# Editing a minibinder against ATP phosphoribosyltransferase

The target is a bacterial ATP phosphoribosyltransferase, the enzyme that catalyses the first step of histidine biosynthesis. The sequence used here may be one domain of the protein. The site spans helices, loops and a short stretch of strand, and mixes hydrophobic side chains with polar and charged ones.

Target sequence: MKINSKIVLAVPKGRIAKEIILLLSSLNLDPEKDFFEEEKNRKLLFKTKTENFFLTKVRNFDVPTIVAFGGADLGIVGSDVVNEFDYEEIYSPIDLKLGKCSMVLAKNKNQKIYPNTSVIKVASKYPVATQNFFANKGKQVECIKLNGSIEIAPQLGISEMIVDLVSTGKTLKENNLEIVEKISDVSSNLIVNRVSLKTKSDDINKIMDLFEKKIL

Starting binder, 66 residues: MSDDREPVPIPEEPFSRVQDRYAAGRFAILARGLGPEARRRLRRLNRAFRRAIRRLLAEARRAARQ

Backbone model:
């Protein structure tokens, strides 16, 4: 595959990075060796086996912003994060079906829900998703934003419930939590910058076609 | 004879029309919540968007040859 424009793909750090690299390798988009040597360098932009195609490593929650503002032409990120920011400058046209999990509402198993409580406290990384979920039910919520360790919040008395991601349910069970309701399915998507899709359309569509064919 | 195919940008007006349809469709789907039906409708919207973009690119390439 020949790429004529400089194309940058933002790749999230964290648990899904290995699955993403395996997918990229299958498409001849393998990063250079320095990508894997974090302790030896502080490099943030990496070449791949395809000329003009580059990777940048960013924090998971920064991927939509980096793409929206044109720092990268493409990004890979969970639908949970994309929906949290709702940038009009990006499209999310391809579900890569990687890192599948669920976004759920959960509570302490011993928690009683009193009728006519005016405001429910919910701890989450996803205040927008939490607000929208309760708004669709006609309920007020106070979302307490935490960046991690969400599962401890009810035990510490910070919130009555949580909104968090779950894969196996093990972390919920270990913290005496039970699922009240599933909010959505989550999987990683390929996102694209609006301007890039318009101005680099040949190269971007080649790349999107490669991802789509591989995901079959 | 056949020259190298240089990338051509999609013209703004037809691109904006495709974007407007996509944005309206996405808003309508998400206003009803994120349940399984919303996911199915989003997949269909995304496929239609991809087809529309491919069509605009093909049209832009033909125009550039004239």
């Amino acid at each position: 595959m020949k790429i004529n424009s400089k194309i940058v793909l933002a790749v999230p750090k964290g648990r899904i990075a290995k699955e993403i690299i395996l997918l990229l390798s299958s498409l001849n988009l393998d990063p250079e060796k320095d990508f894997f040597e974090e302790e030896k360098n502080r490099k943030l932009l990496f070449k791949t086996k395809t000329e003009n195609f580059f990777l940048t490593k960013v924090r998971n929650f920064d991927v939509p912003t980096i793409v929206a503002f044109g720092g990268a032409d493409l990004g890979i990120v969970g639908s949970d994060v994309v929906n949290e920011f709702d940038y009009e400058e990006i499209y999310s046209p391809i579900d890569l079906k990687l890192g599948k999990c669920s976004m759920v509402l959960a509570k302490n198993k011993n928690q009683k829900i009193y009728p006519n409580t005016s405001v429910i406290k919910v701890a989450s990384k996803y205040p927008v998703a939490t607000q929208n979920f309760f708004a669709n039910k006609g309920k007020q919520v106070e979302c307490i934003k935490l960046n991690g360790s969400i599962e401890i919040a009810p035990q510490l008395g910070i919130s009555e419930m949580i909104v968090d991601l779950v894969s196996t349910g093990k972390t919920l069970k270990e913290n005496n939590l039970e699922i009240v309701e599933k909010i959505s399915d989550v999987s990683s998507n390929l996102i694209v910058n609006r301007v890039s899709l318009k101005t680099k359309s040949d190269d971007i569509n080649k790349i999107m076609d490669l991802f789509e064919k591989k995901i079959l | 004879m056949s020259d190298d195919r240089e990338p051509v940008p999609i013209p703004e007006e037809p691109f904006s029309r495709v974007q407007d349809r996509y944005a309206a469709g996405r808003f309508a789907i998400l206003a009803r919540g994120l349940g399984p039906e919303a996911r199915r409708r989003l997949r269909r919207l995304n496929r239609a968007f991809r087809r529309a973009i491919r069509r605009l690119l093909a049209e832009a390439r033909r125009a550039a040859r004239q």

All structures and outcomes here, whether gains, losses or ties, are computed rather than measured.

The binder has two helices. In the starting model, its F15, Y22, F49 and I53 lie against a patch that includes target Y91 and L197, while arginines along its second helix pair with target carboxylates. Each round is compared with the baseline, the best design up to that point.

## Round 1: F27R

The edit F27R, in the binder's first helix, gives a predicted gain. The phenylalanine has no consistent partner on the target, whereas the arginine just reaches target E88. Elsewhere, binder R50 comes to rest against target E212. A positive charge plausibly suits this acidic loop better than an unengaged ring, although the new contact is light. F27R joins the baseline.

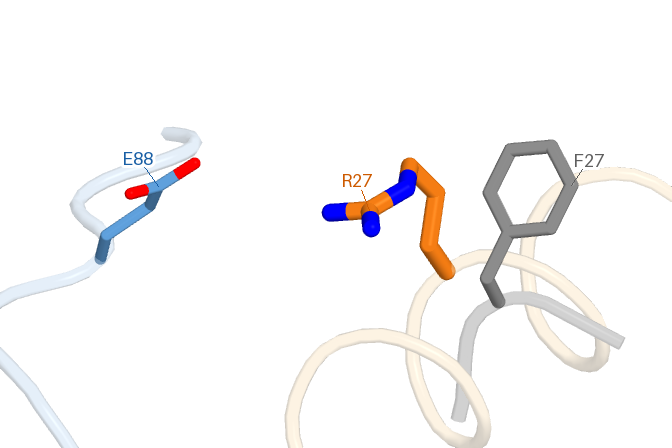
F27R beside target E88, with the old side chain in gray, the new one in orange and target residues in blue. Dashes in these pictures mark polar contacts in a single prediction; the text goes by what most predictions agree on, which may be fewer bonds.

## Round 2: N46V

With N46V, in the second helix, computed binding goes down. The asparagine lies against target P93 and forms a hydrogen bond to the backbone of target S92. Valine keeps the proline contact but has no polar group for the bond. Binder Y22 and R50 also lose their hydrogen bonds to target S92 and N205, respectively, and binder F49 leaves target P93, suggesting that the asparagine helps seat its neighbours. The edit is dropped.

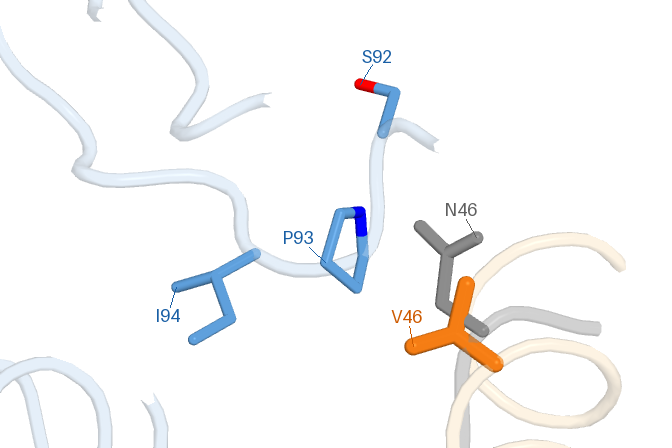
N46V with target S92, P93 and I94.

## Round 3: R39N and F49I

R39N and F49I, both in the second helix, together make the modelled interaction weaker. In the baseline, binder R39 touches target D185, and binder F49 fits against target Y91, P93 and L197. The variant cannot be placed reliably, so its contacts are unknown. Losing a charge near the aspartate or a broad ring on the hydrophobic patch could each be responsible. Neither edit is kept.

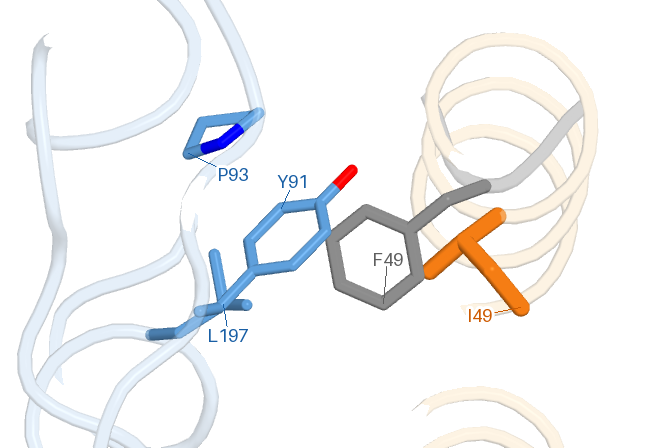
F49I with target Y91, P93 and L197.

## Round 4: R26E

Reversing a charge in the first helix with R26E brings a large predicted loss. The arginine donates a hydrogen bond to target N83, and no dependable arrangement emerges for the glutamate variant. A carboxylate cannot donate that bond and may also be repelled by the nearby acidic loop. The baseline retains R26.

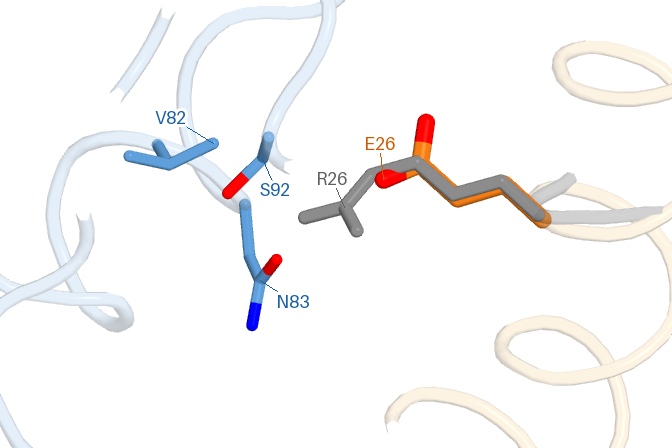
R26E, with the variant laid onto the earlier design's pose, beside target V82, N83 and S92.

## Round 5: F15D and L34F

Computed binding falls sharply when F15D, in the first helix, is combined with L34F, in the loop between the helices. Binder F15 normally nestles among target Y91, R194, L197 and K198, while binder L34 meets target S184. The variant's position is uncertain. Burying a charge in place of the F15 ring is a plausible cause, but the bulkier loop residue may also contribute. Both edits are discarded.

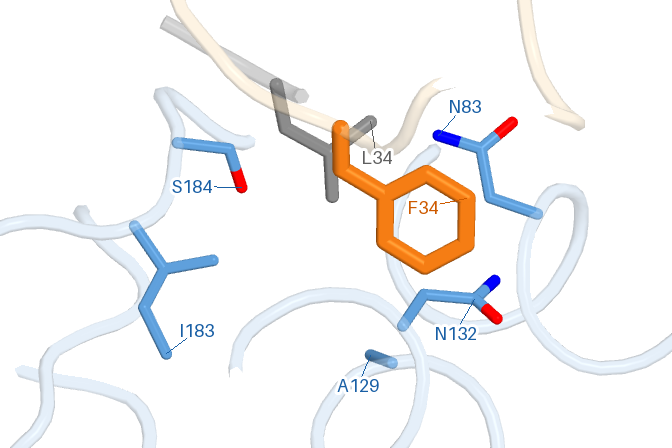
L34F with target N83, A129, N132, I183 and S184.

## Round 6: R32L

R32L, at the end of the first helix, leaves computed binding essentially unchanged. Arginine and leucine each only graze target N136, so the charge here appears to contribute little. The edit is not carried forward.

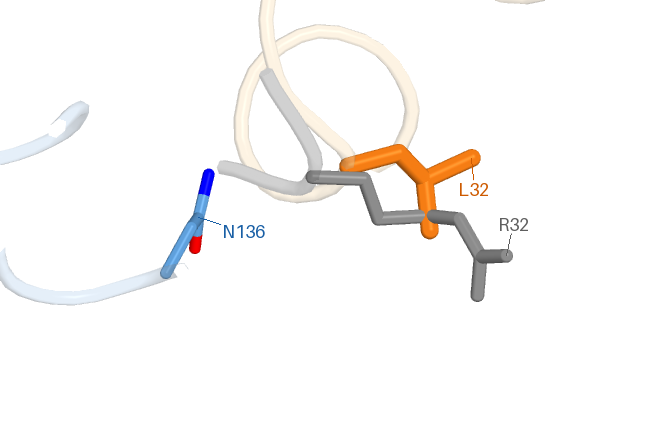
R32L beside target N136.

## Round 7: R50F

The modelled interaction gets much weaker with R50F, in the second helix. The arginine lies along target P93, M208 and E212, hydrogen bonds to target N205, and forms salt bridges with target D209 and E212. Phenylalanine might supply some of the nonpolar contact but cannot replace those bonds, which probably explains why the variant has no trustworthy placement. R50 stays.

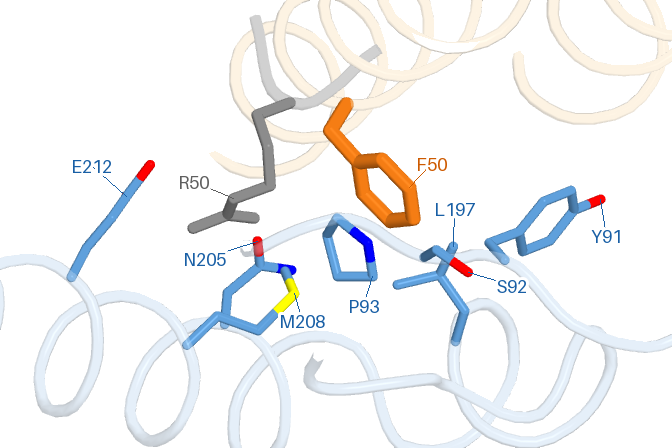
R50F with target Y91, S92, P93, L197, N205, M208 and E212.

## Round 8: E6Y

E6Y, in the binder's N-terminal loop, yields neither a predicted gain nor a loss. Neither side chain engages the target consistently. Binder R50 loses its close packing with target E212, evidently at little cost. The baseline remains as it is.

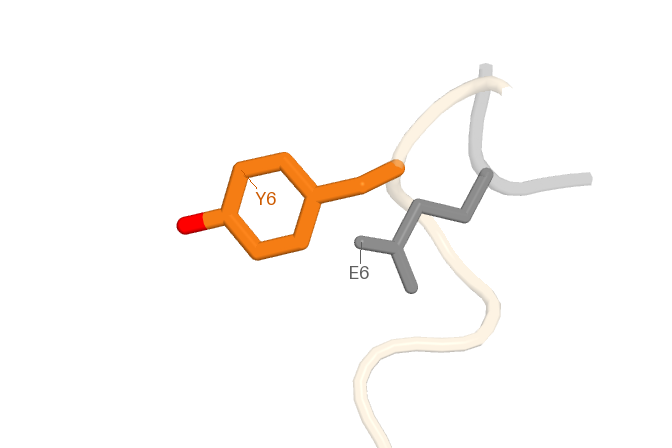
E6Y, with the old binder laid onto the new pose and no target residue close enough to draw.

## Round 9: F49Y

Adding a hydroxyl in the second helix through F49Y produces a predicted loss. The tyrosine still meets target Y91 and L197 but gives up the phenylalanine's contact with target P93. Next to it, binder R50 loses its hydrogen bond to target N205 and its packing with target E212. The patch seems to accommodate the extra polar group poorly, and F49 is retained.

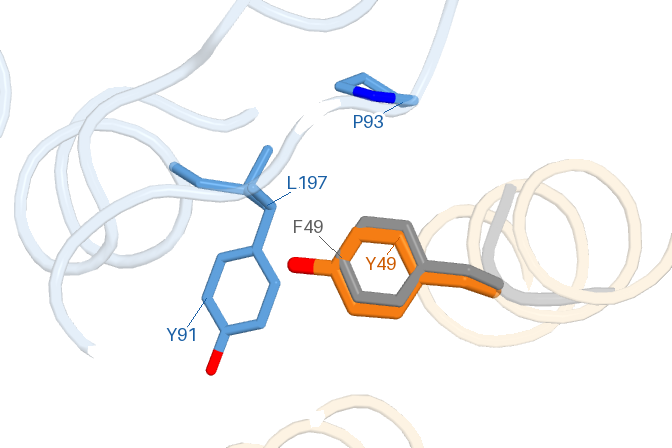
F49Y against target Y91, P93 and L197.

## Round 10: R5L

Computed binding holds level after R5L, in the N-terminal loop. A hydrogen bond from the backbone of binder R5 to target N4 gives way to a glancing contact from leucine. This peripheral bond appears dispensable, but the edit offers no advantage and is set aside.

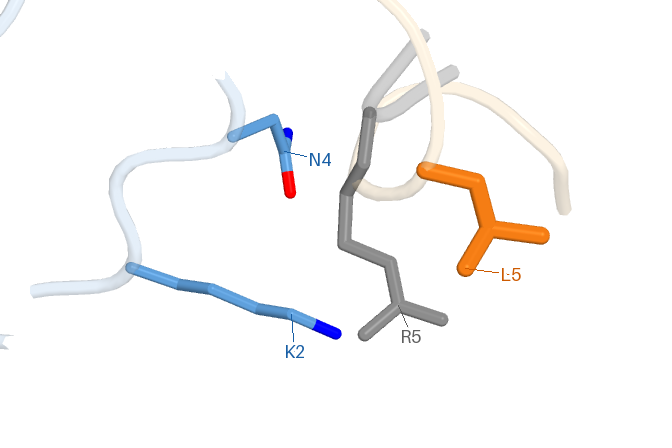
R5L with target K2 and N4.

## Round 11: E12Q

With E12Q, near the start of the first helix, the modelled interaction is about as strong as before. Glutamine still rests against target K198 but lacks the glutamate's salt bridges to target R194 and K198. Exposed ion pairs often contribute little because water competes for both charges, which may apply here. The baseline keeps E12.

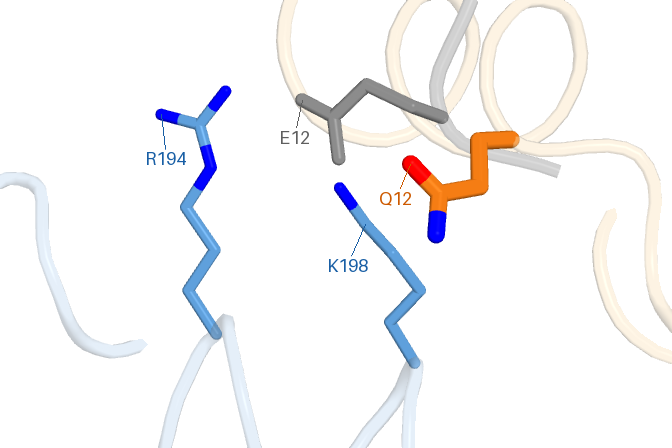
E12Q with target R194 and K198.

## Round 12: G33Y

G33Y, in the connecting loop, sends computed binding down. Glycine brushes target N136, whereas tyrosine finds no lasting partner. Packing is also lost between binder L34 and target S184, and between binder R50 and target E212. Glycine permits backbone angles that other residues disfavor, so replacing it may distort the turn. The edit is rejected.

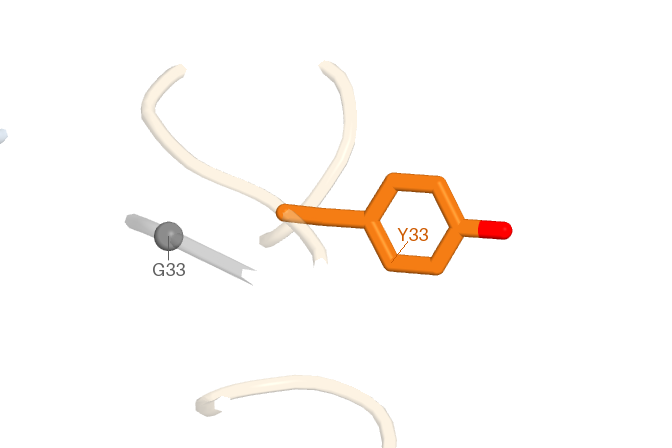
G33Y, with the old binder laid onto the new pose and no target residue near enough to show.

## Round 13: Y22F

A large predicted loss follows Y22F, in the first helix. The tyrosine sets its ring against target Y91 and hydrogen bonds to the backbone of target S92. Phenylalanine lacks only the hydroxyl, yet the variant cannot be positioned with confidence. That hydrogen bond is therefore likely to be an important anchor, and Y22 stays.

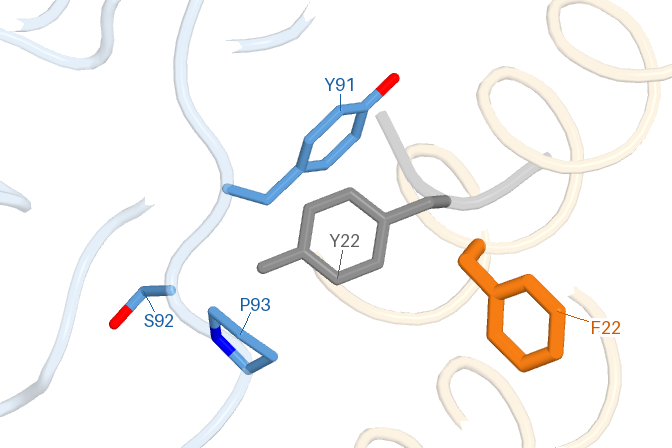
Y22F with target Y91, S92 and P93.

## Round 14: F15Q and Y22E

Pairing F15Q with Y22E in the first helix makes the modelled interaction far weaker. Both original rings contact target Y91, with binder F15 also reaching target R194, L197 and K198, and binder Y22 bonding to the target S92 backbone. No reliable complex is obtained. Stripping aromatic surface from the interface is a reasonable explanation, though the edits' shares cannot be separated. Neither is adopted.

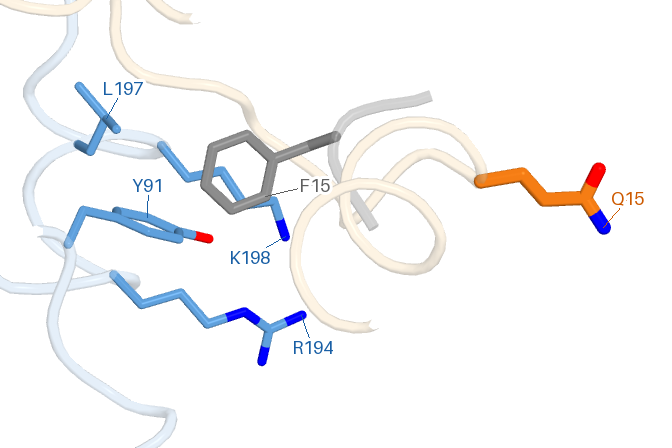
F15Q, with the variant laid onto the earlier design's pose, among target Y91, R194, L197 and K198.

## Round 15: A31D and R32A

Computed binding goes up with A31D and R32A, at the end of the first helix. Both positions make only marginal contact with target N136, before and after, so the contacts do not explain the result. The pair makes this end of the helix more negative, but neither edit can be credited alone. Both enter the baseline alongside F27R.

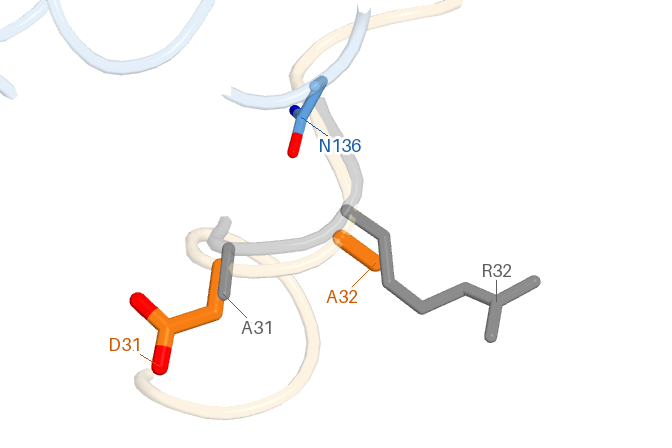
A31D and R32A beside target N136.

## Round 16: A23V

A23V, midway along the first helix, makes the modelled interaction stronger. Alanine has no persistent contact, while valine reaches target E88, and binder L30 now settles against target N83. The branched side chain probably fills a gap beside the nonpolar stem of the glutamate. The edit is carried forward.

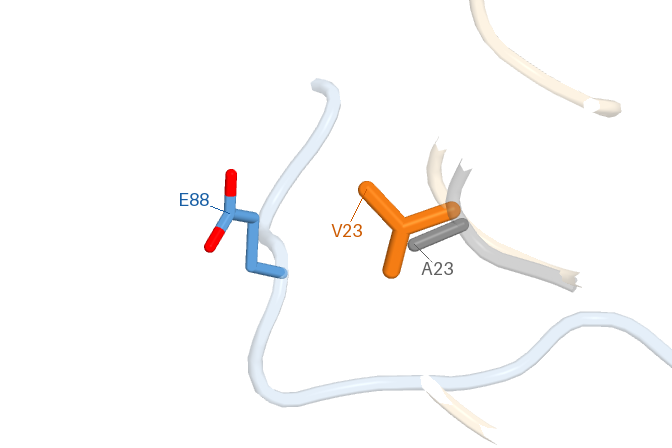
A23V beside target E88.

## Round 17: Q19H

The first-helix edit Q19H brings a predicted gain. Glutamine lies against target Y91 and R194, with hydrogen bonds to target R194 and the backbone of target E88. Histidine gives up that backbone bond but keeps the other contacts, adding packing with target E88 and a hydrogen bond to target Y91. Its flat, polar ring may fit this junction more snugly, outweighing the loss of packing between binder R39 and target D185. Q19H is kept.

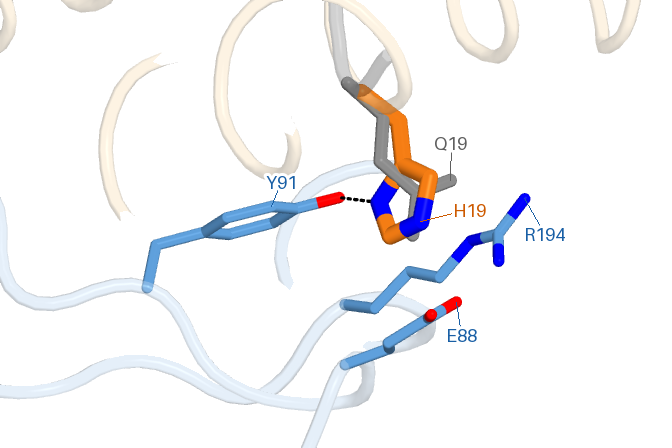
Q19H with target E88, Y91 and R194.

## The design with Q19H, A23V, F27R, A31D and R32A

The best design carries these five edits. It shows a large predicted gain over the start, and its interface is modelled with confidence.

Final sequence: MSDDREPVPIPEEPFSRVHDRYVAGRRAILDAGLGPEARRRLRRLNRAFRRAIRRLLAEARRAARQ

In this model, binder R27 forms salt bridges with target D86 and E88, and the backbone of binder D31 hydrogen bonds to target N136.

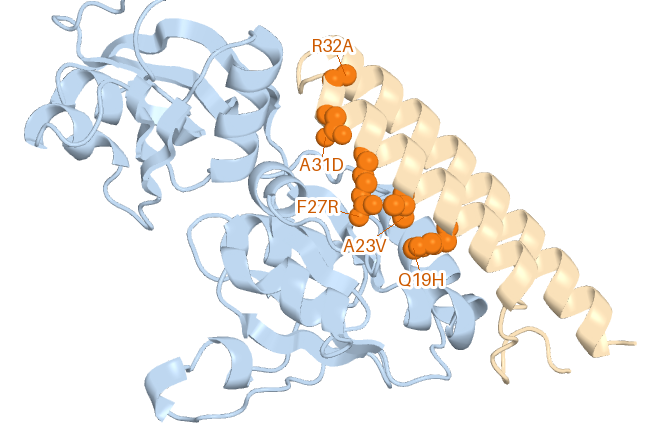
The whole final complex, with the target in pale blue, the binder in pale orange and side chains that differ from the start as orange spheres.

## What the target wants from a binder

The predictions favor aromatic packing over target Y91, P93 and L197, secured by hydrogen bonds to the target S92 backbone. On the binder, this means tyrosine at 22, asparagine at 46 and phenylalanine rather than tyrosine at 49. Binder F15 appears to belong to the same core, although it is only edited in combination.

Around that core, the models favor binder arginines at 26, facing target N83, and at 50, facing target N205, D209 and E212. Near target E88, they prefer a binder with histidine at 19, valine at 23 and arginine at 27. Binder D31 and A32 are favored as a pair, for reasons that remain unclear.

Binder positions 5, 6, 12 and 32 tolerate the single edits tried. The edits to avoid, according to the predictions, are those that remove the hydrogen-bonding groups at binder positions 22 and 46, make 26 acidic or 50 hydrophobic, or put a bulky residue in place of the loop glycine at 33.